# A nanobody against the bleomycin resistance protein

A glutamate projects from a helix of the bleomycin resistance protein from Pseudomonadota, with two aspartates close by. This acidic patch, flanked by loops and an exposed leucine, is the site our nanobody faces. Every structure and binding effect described here comes from computation, and none has been measured at the bench.

Target sequence: MEHAAPLHATIPVLASLDLDESAAFYSGRLGFTVASRTDDYLIATRDGCELHFWLCGERHIAENTSCYARGDVRALHAEFTQRGLVLPPPVERPWGMRELYVHDPHGNLLKFGEQILTP

Starting nanobody: QVQLQESGGGLVQPGGSLRLSCAASGRIFSEARMSWFRQAPGKEREFVAVAVVGSDYTFYADSVQGRFTVSRDDAKNTVYLQMNSLKPEDTAVYYCAIKRFSSGGRLKSYWGQGTQVTVSS

Residues are numbered sequentially along each chain, not by an antibody scheme. Each mutant is built from the best design so far, the incumbent, and compared with it. Swaps are always in the binder.

## The acidic patch and its borders

Q: What happens when CDR3 takes K99->T and L107->F together?

A: Predicted affinity decreases sharply. In the starting design, K99 forms salt bridges with target D18 and D20, while L107 rests on target L55. Threonine gives up the charge and phenylalanine adds bulk, but the mutant has no reliable pose and we cannot apportion the blame.

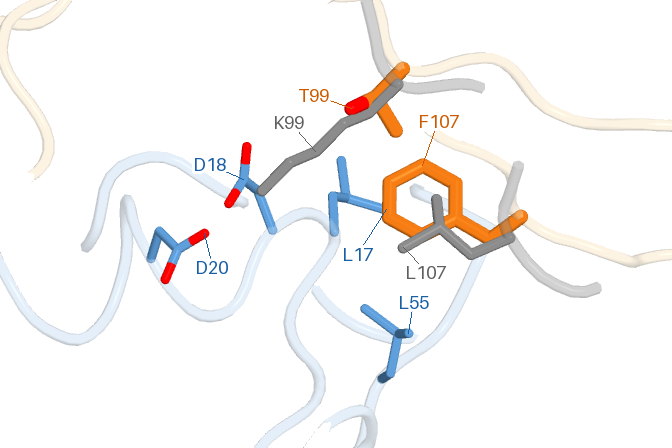
K99->T and L107->F are overlaid on the earlier pose near target L17, D18, D20 and L55, with old side chains gray, new ones orange and target residues blue. The close-ups each come from a single predicted structure, whose polar contacts are dashed; the text goes by what most predictions agree on, which may be fewer bonds.

Q: How does V50->I in CDR2 fare?

A: It ranks lower. V50 lies against target E21, and with isoleucine the complex cannot be placed confidently. There may be little room for an extra carbon beside that glutamate.

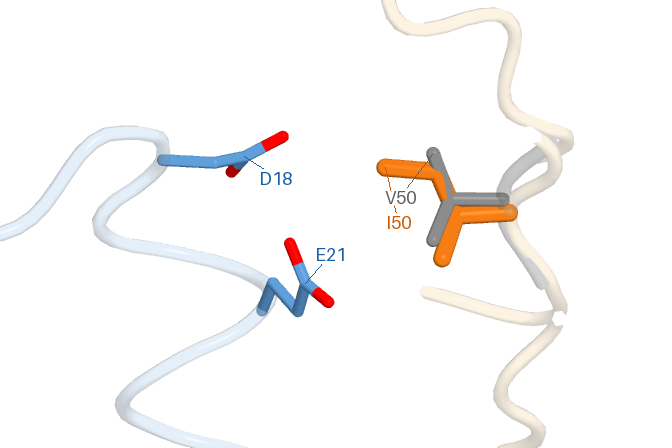
V50->I is shown with target D18 and E21.

Q: What about K99->R in CDR3?

A: Predicted binding is essentially unchanged, and the starting design remains the incumbent. Arginine reproduces lysine's salt bridges with target D18 and D20, which suggests that either long, positive side chain can serve these aspartates.

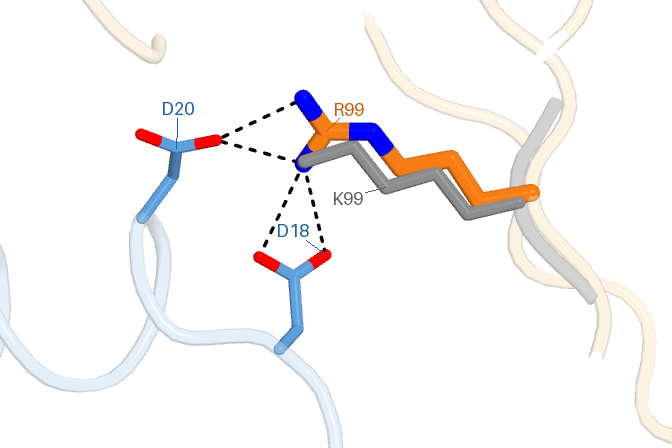
K99->R is shown with target D18 and D20.

Q: Suppose CDR2 takes both V50->L and F59->Y?

A: The pair is computed to be strongly unfavorable. Binder V50 touches target E21, and binder F59 covers E21, A24 and F25 on the same helix. Both swaps enlarge a side chain, and no dependable pose emerges. Crowding would agree with the isoleucine result, though the tyrosine's new hydroxyl could also be responsible.

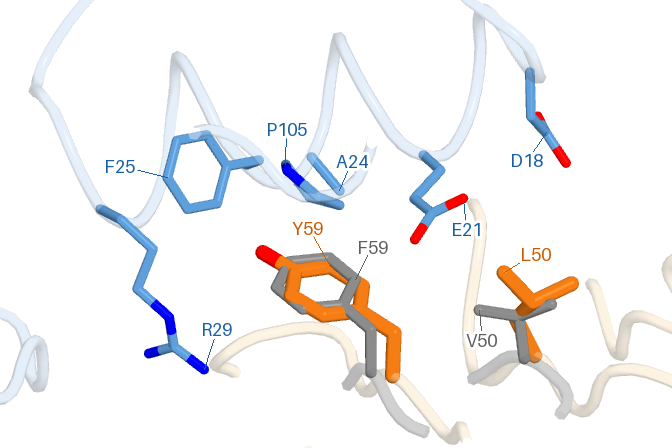
V50->L and F59->Y appear with target D18, E21, A24, F25, R29 and P105.

Q: What follows from R33->N in CDR1?

A: Predicted binding is much weaker. R33 sits near a like charge, target R59, but also forms a salt bridge with target E21. Asparagine is short and neutral, and the mutant's placement is uncertain. The bridge is probably worth more than any relief from repulsion.

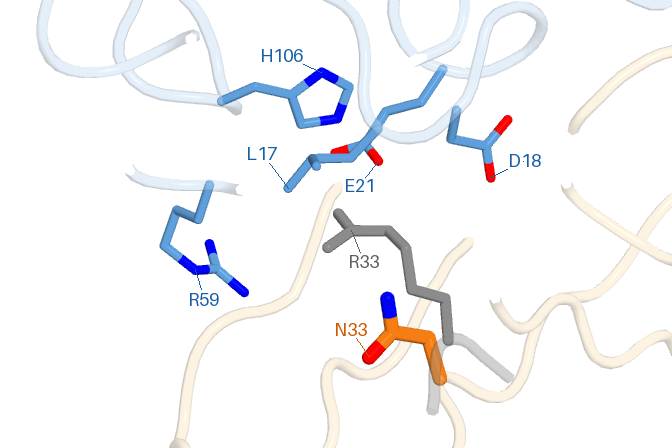
R33->N is overlaid on the earlier pose near target L17, D18, E21, R59 and H106.

## CDR3 and the loop beyond target L55

Q: What does F101->L do in CDR3?

A: This mutant underperforms badly in silico. F101 spreads its ring over target L55, C56 and G57. Leucine is also hydrophobic, yet it yields no trustworthy pose, so this stretch may need a broad, flat partner.

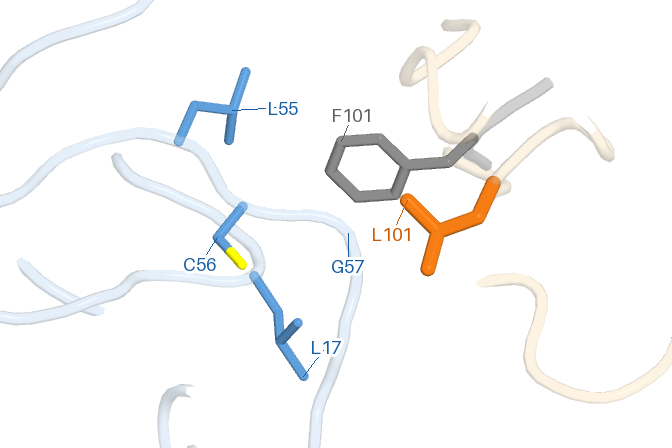
F101->L is overlaid on the earlier pose beside target L17, L55, C56 and G57.

Q: And K99->R combined with G105->N, both in CDR3?

A: Predicted affinity increases, and the mutant becomes the incumbent with both swaps. R99 keeps the salt bridges to target D18 and D20. Binder G105 has no lasting contact, whereas N105 leans on target C56 and hydrogen-bonds to the backbone of target G57. Since K99->R alone is neutral, the asparagine seems to make the difference in this setting, perhaps jointly with R99. Whether its hydrogen bond is the reason is not established.

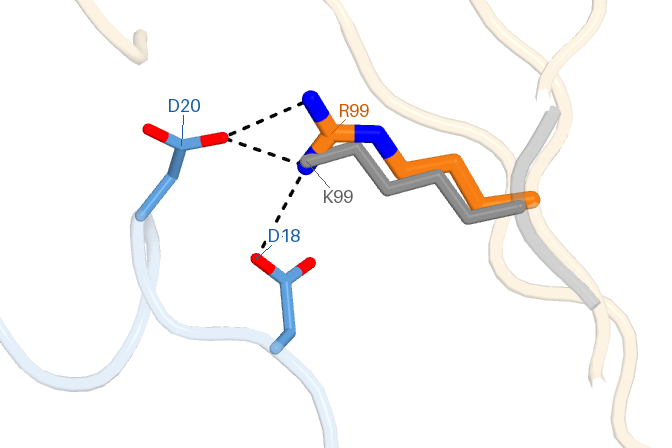
The K99->R swap of this pair is shown with target D18 and D20.

## CDR1 and CDR2 around the helix

Q: What comes of R33->V in CDR1 with F59->L in CDR2?

A: The mutant ranks far lower. In the incumbent, R33 forms salt bridges with target D18 and E21, and binder F59 lies across target E21, A24, F25 and R29. The swaps remove a charge and a ring, and the pose is left unresolved. Losing the arginine could suffice, as R33->N suggests, so we learn little about position 59 itself.

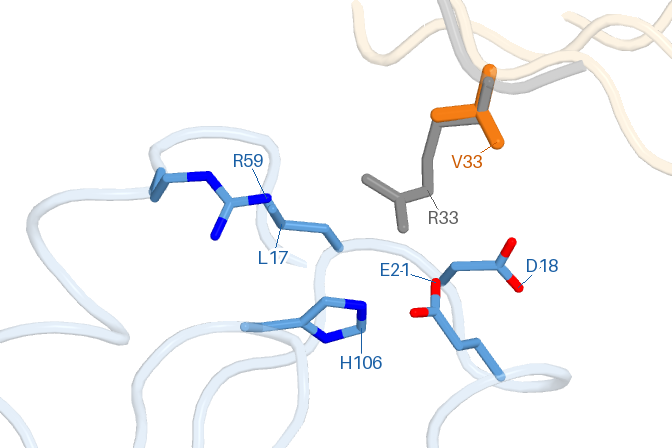
R33->V is overlaid on the earlier pose near target L17, D18, E21, R59 and H106.

Q: How does the design respond to S55->T in CDR2?

A: Predicted affinity holds level, and serine stays. Neither residue makes steady contact with the target, so the added methyl group presumably has nothing to gain or disturb.

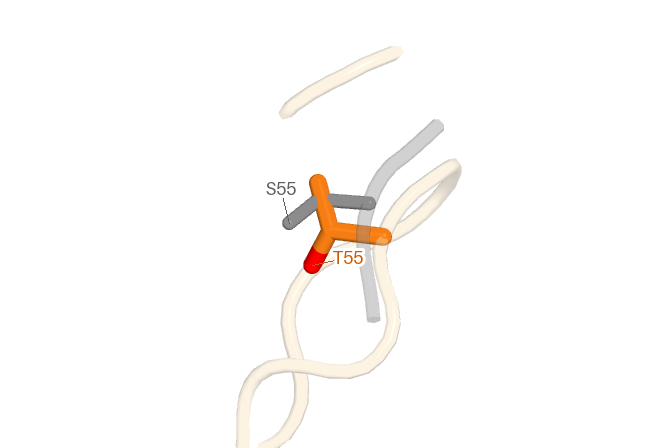
S55->T is shown with no target residue close enough to draw.

## Along the CDR3 loop

Q: What is the effect of N105->E in CDR3?

A: It is computed to be highly unfavorable. Binder N105 touches target C56 and bonds to the backbone of target G57, while the glutamate mutant has no convincing pose. A plausible cause is the negative charge, brought close to backbone carbonyls and to target E58 on an already acidic surface.

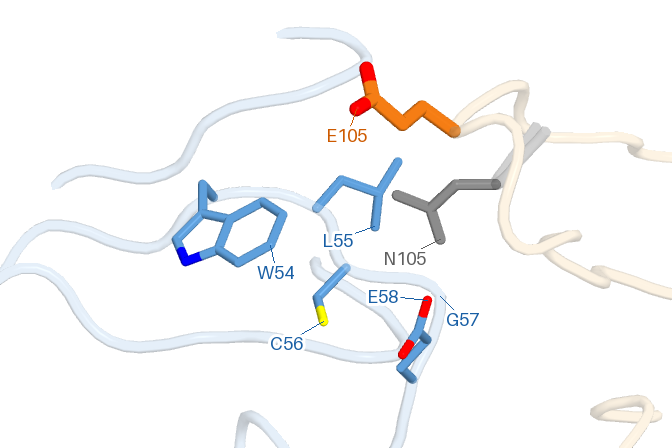
N105->E appears with target W54, L55, C56, G57 and E58.

Q: Where does F101->N in CDR3 leave us?

A: Predicted affinity falls steeply. F101 now contacts target L17 as well as L55, C56 and G57. A small polar amide is unlikely to cover that largely nonpolar surface, and as with leucine, the complex cannot be modelled with confidence.

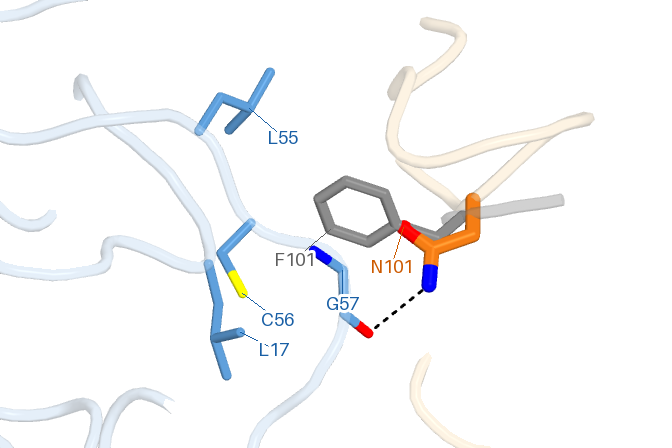
F101->N appears with target L17, L55, C56 and G57.

Q: What about its neighbor in CDR3, with R100->Q?

A: This mutant outperforms the incumbent in silico and replaces it. Neither arginine nor glutamine touches the target consistently, although elsewhere binder Y57 gains a contact with target P105. An indirect effect on the loop or the pose is possible, but the contacts do not really explain the gain.

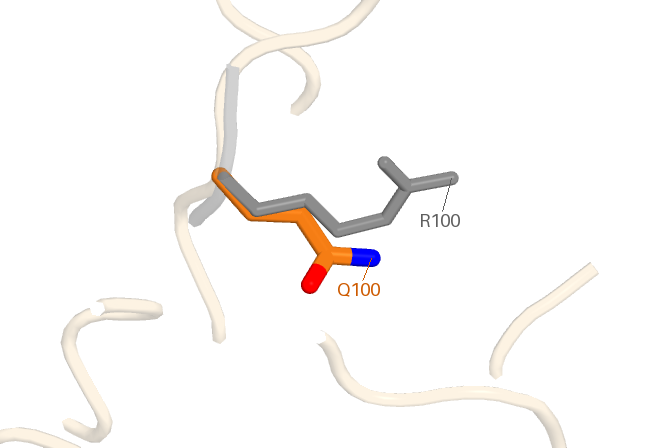
R100->Q is shown with no target residue near enough to draw.

Q: What if R33->F in CDR1 accompanies N105->R in CDR3?

A: Predicted binding is far weaker. R33 lies against target L17 and D18 and pairs with E21, while binder N105 meets target C56 and G57. Phenylalanine cannot form a salt bridge, and arginine is much longer than asparagine. No firm pose results, and because every mutant lacking R33 fares poorly, N105->R cannot be judged separately.

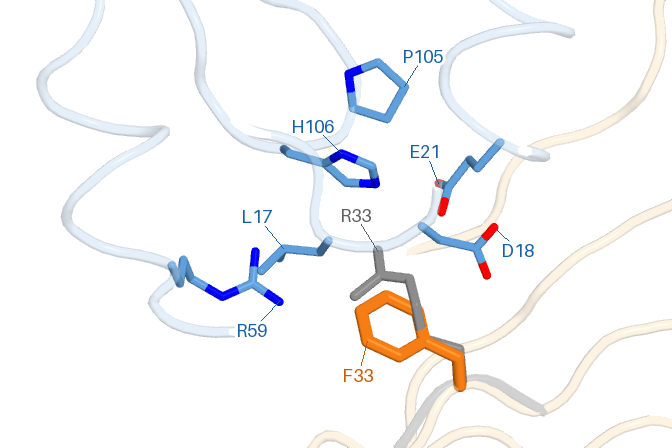
R33->F is overlaid on the earlier pose near target L17, D18, E21, R59, P105 and H106.

Q: How does F101->W in CDR3 compare?

A: It ranks about level, so phenylalanine is retained. Tryptophan still covers target L55, C56 and G57 but drops L17. Elsewhere, R33 shifts its packing from target D18 to E21, and binder F59 loses touch with E21. Set beside leucine and asparagine, this suggests that an aromatic face matters here and that a larger one adds nothing.

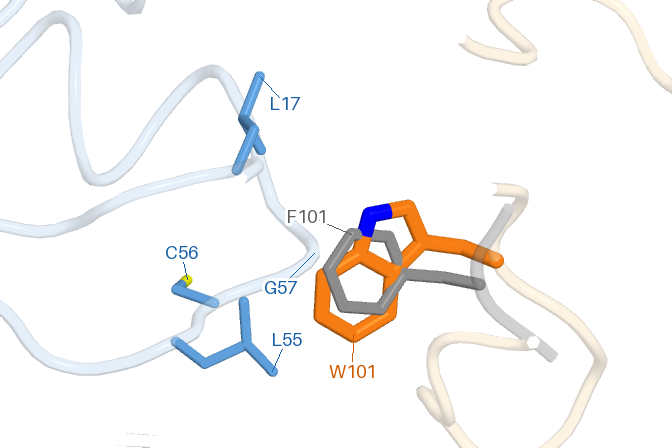
F101->W is shown with target L17, L55, C56 and G57.

## Backbone contacts at the rim

Q: What does Y57->Q in CDR2 bring?

A: Predicted affinity increases greatly, making this the new incumbent. The tyrosine hydrogen-bonds to target E21 and presses against E21 and P105. Glutamine instead bonds to the backbone of target P105. Meanwhile R33 leaves target D18, settles against E21 and is no longer close to the like charge of target R59, and binder F59 reaches target P105. Removing the bulky ring may let these neighbors fit better.

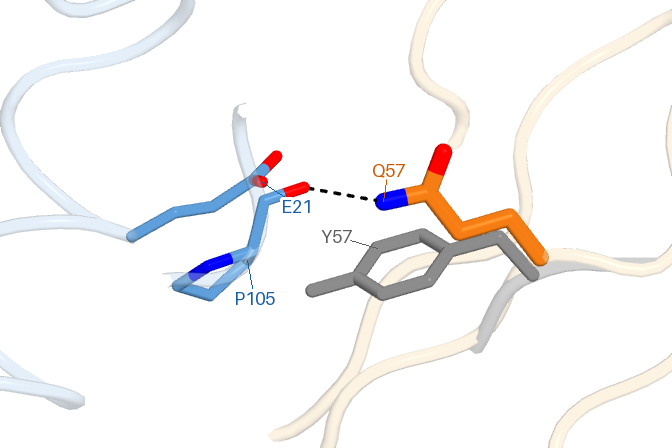
Y57->Q is shown with target E21 and P105.

Q: And Q57->V at the same CDR2 position?

A: Predicted binding is about as strong as before, and glutamine stays. Valine loses the hydrogen bond to target P105 and makes no steady contact in its place. The earlier gain therefore probably owes more to removing tyrosine than to glutamine's bond.

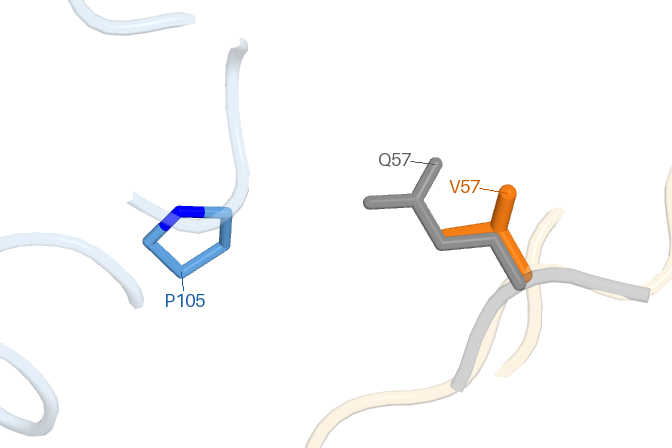
Q57->V is shown with target P105.

Q: What happens with N105->G, which restores the original CDR3 residue?

A: The ranking hardly moves, and the incumbent keeps asparagine. Glycine gives up the hydrogen bond to target G57, by now the only steady contact of binder N105. The asparagine's earlier benefit seems to depend on context, and may have faded with R100->Q and Y57->Q in place.

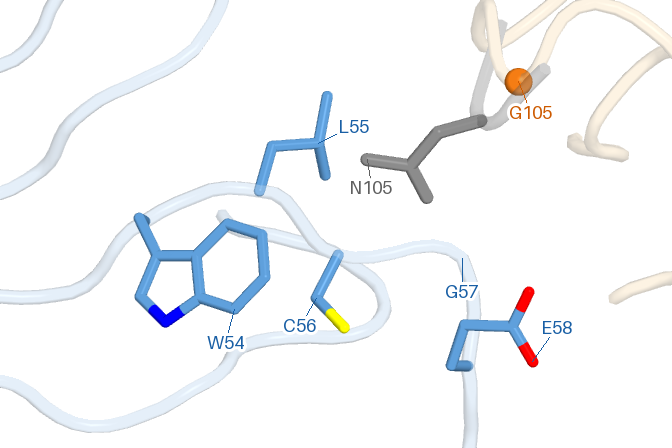
N105->G appears with target W54, L55, C56, G57 and E58.

## The whole interface

The best design carries Y57->Q, K99->R, R100->Q and G105->N. It ranks far higher than the start, and its interface is predicted with confidence.

Final nanobody: QVQLQESGGGLVQPGGSLRLSCAASGRIFSEARMSWFRQAPGKEREFVAVAVVGSDQTFYADSVQGRFTVSRDDAKNTVYLQMNSLKPEDTAVYYCAIRQFSSGNRLKSYWGQGTQVTVSS

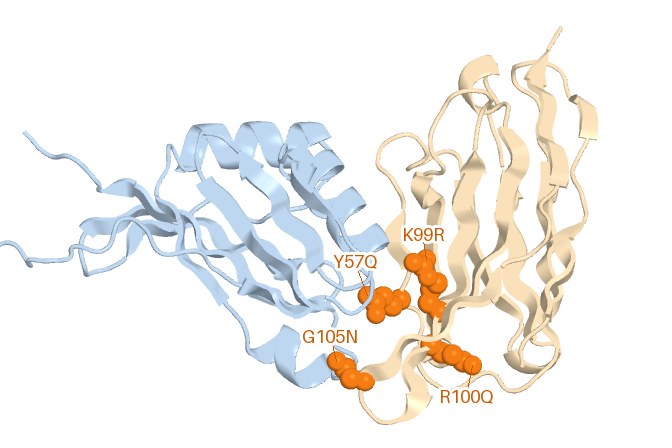
The final complex shows the target in pale blue and the binder in pale orange, with side chains that differ from the start as orange spheres.

What does this target want from a binder? The predictions favor long, positive side chains at the acidic patch: arginine at binder position 33 for target E21, and arginine or lysine at 99 for target D18 and D20. They also favor an aromatic residue at 101, phenylalanine or tryptophan, over target L55, C56 and G57. Against the helix, they favor compact valine at 50.

Binder F59 and framework F37 and F47 also cover that helix, while binder Y60, D62 and Q65 meet target R29. Binder L107 rests on target L55, and binder E31 pairs with target R59. None of these is swapped alone, so their individual worth is unknown.

At the rim, the predictions prefer glutamine or valine to tyrosine at binder position 57, and glutamine to arginine at 100. Binder position 105 accepts asparagine or glycine in the final design. They argue against an acid at 105, a larger side chain at 50, a nonaromatic residue at 101 and the loss of R33.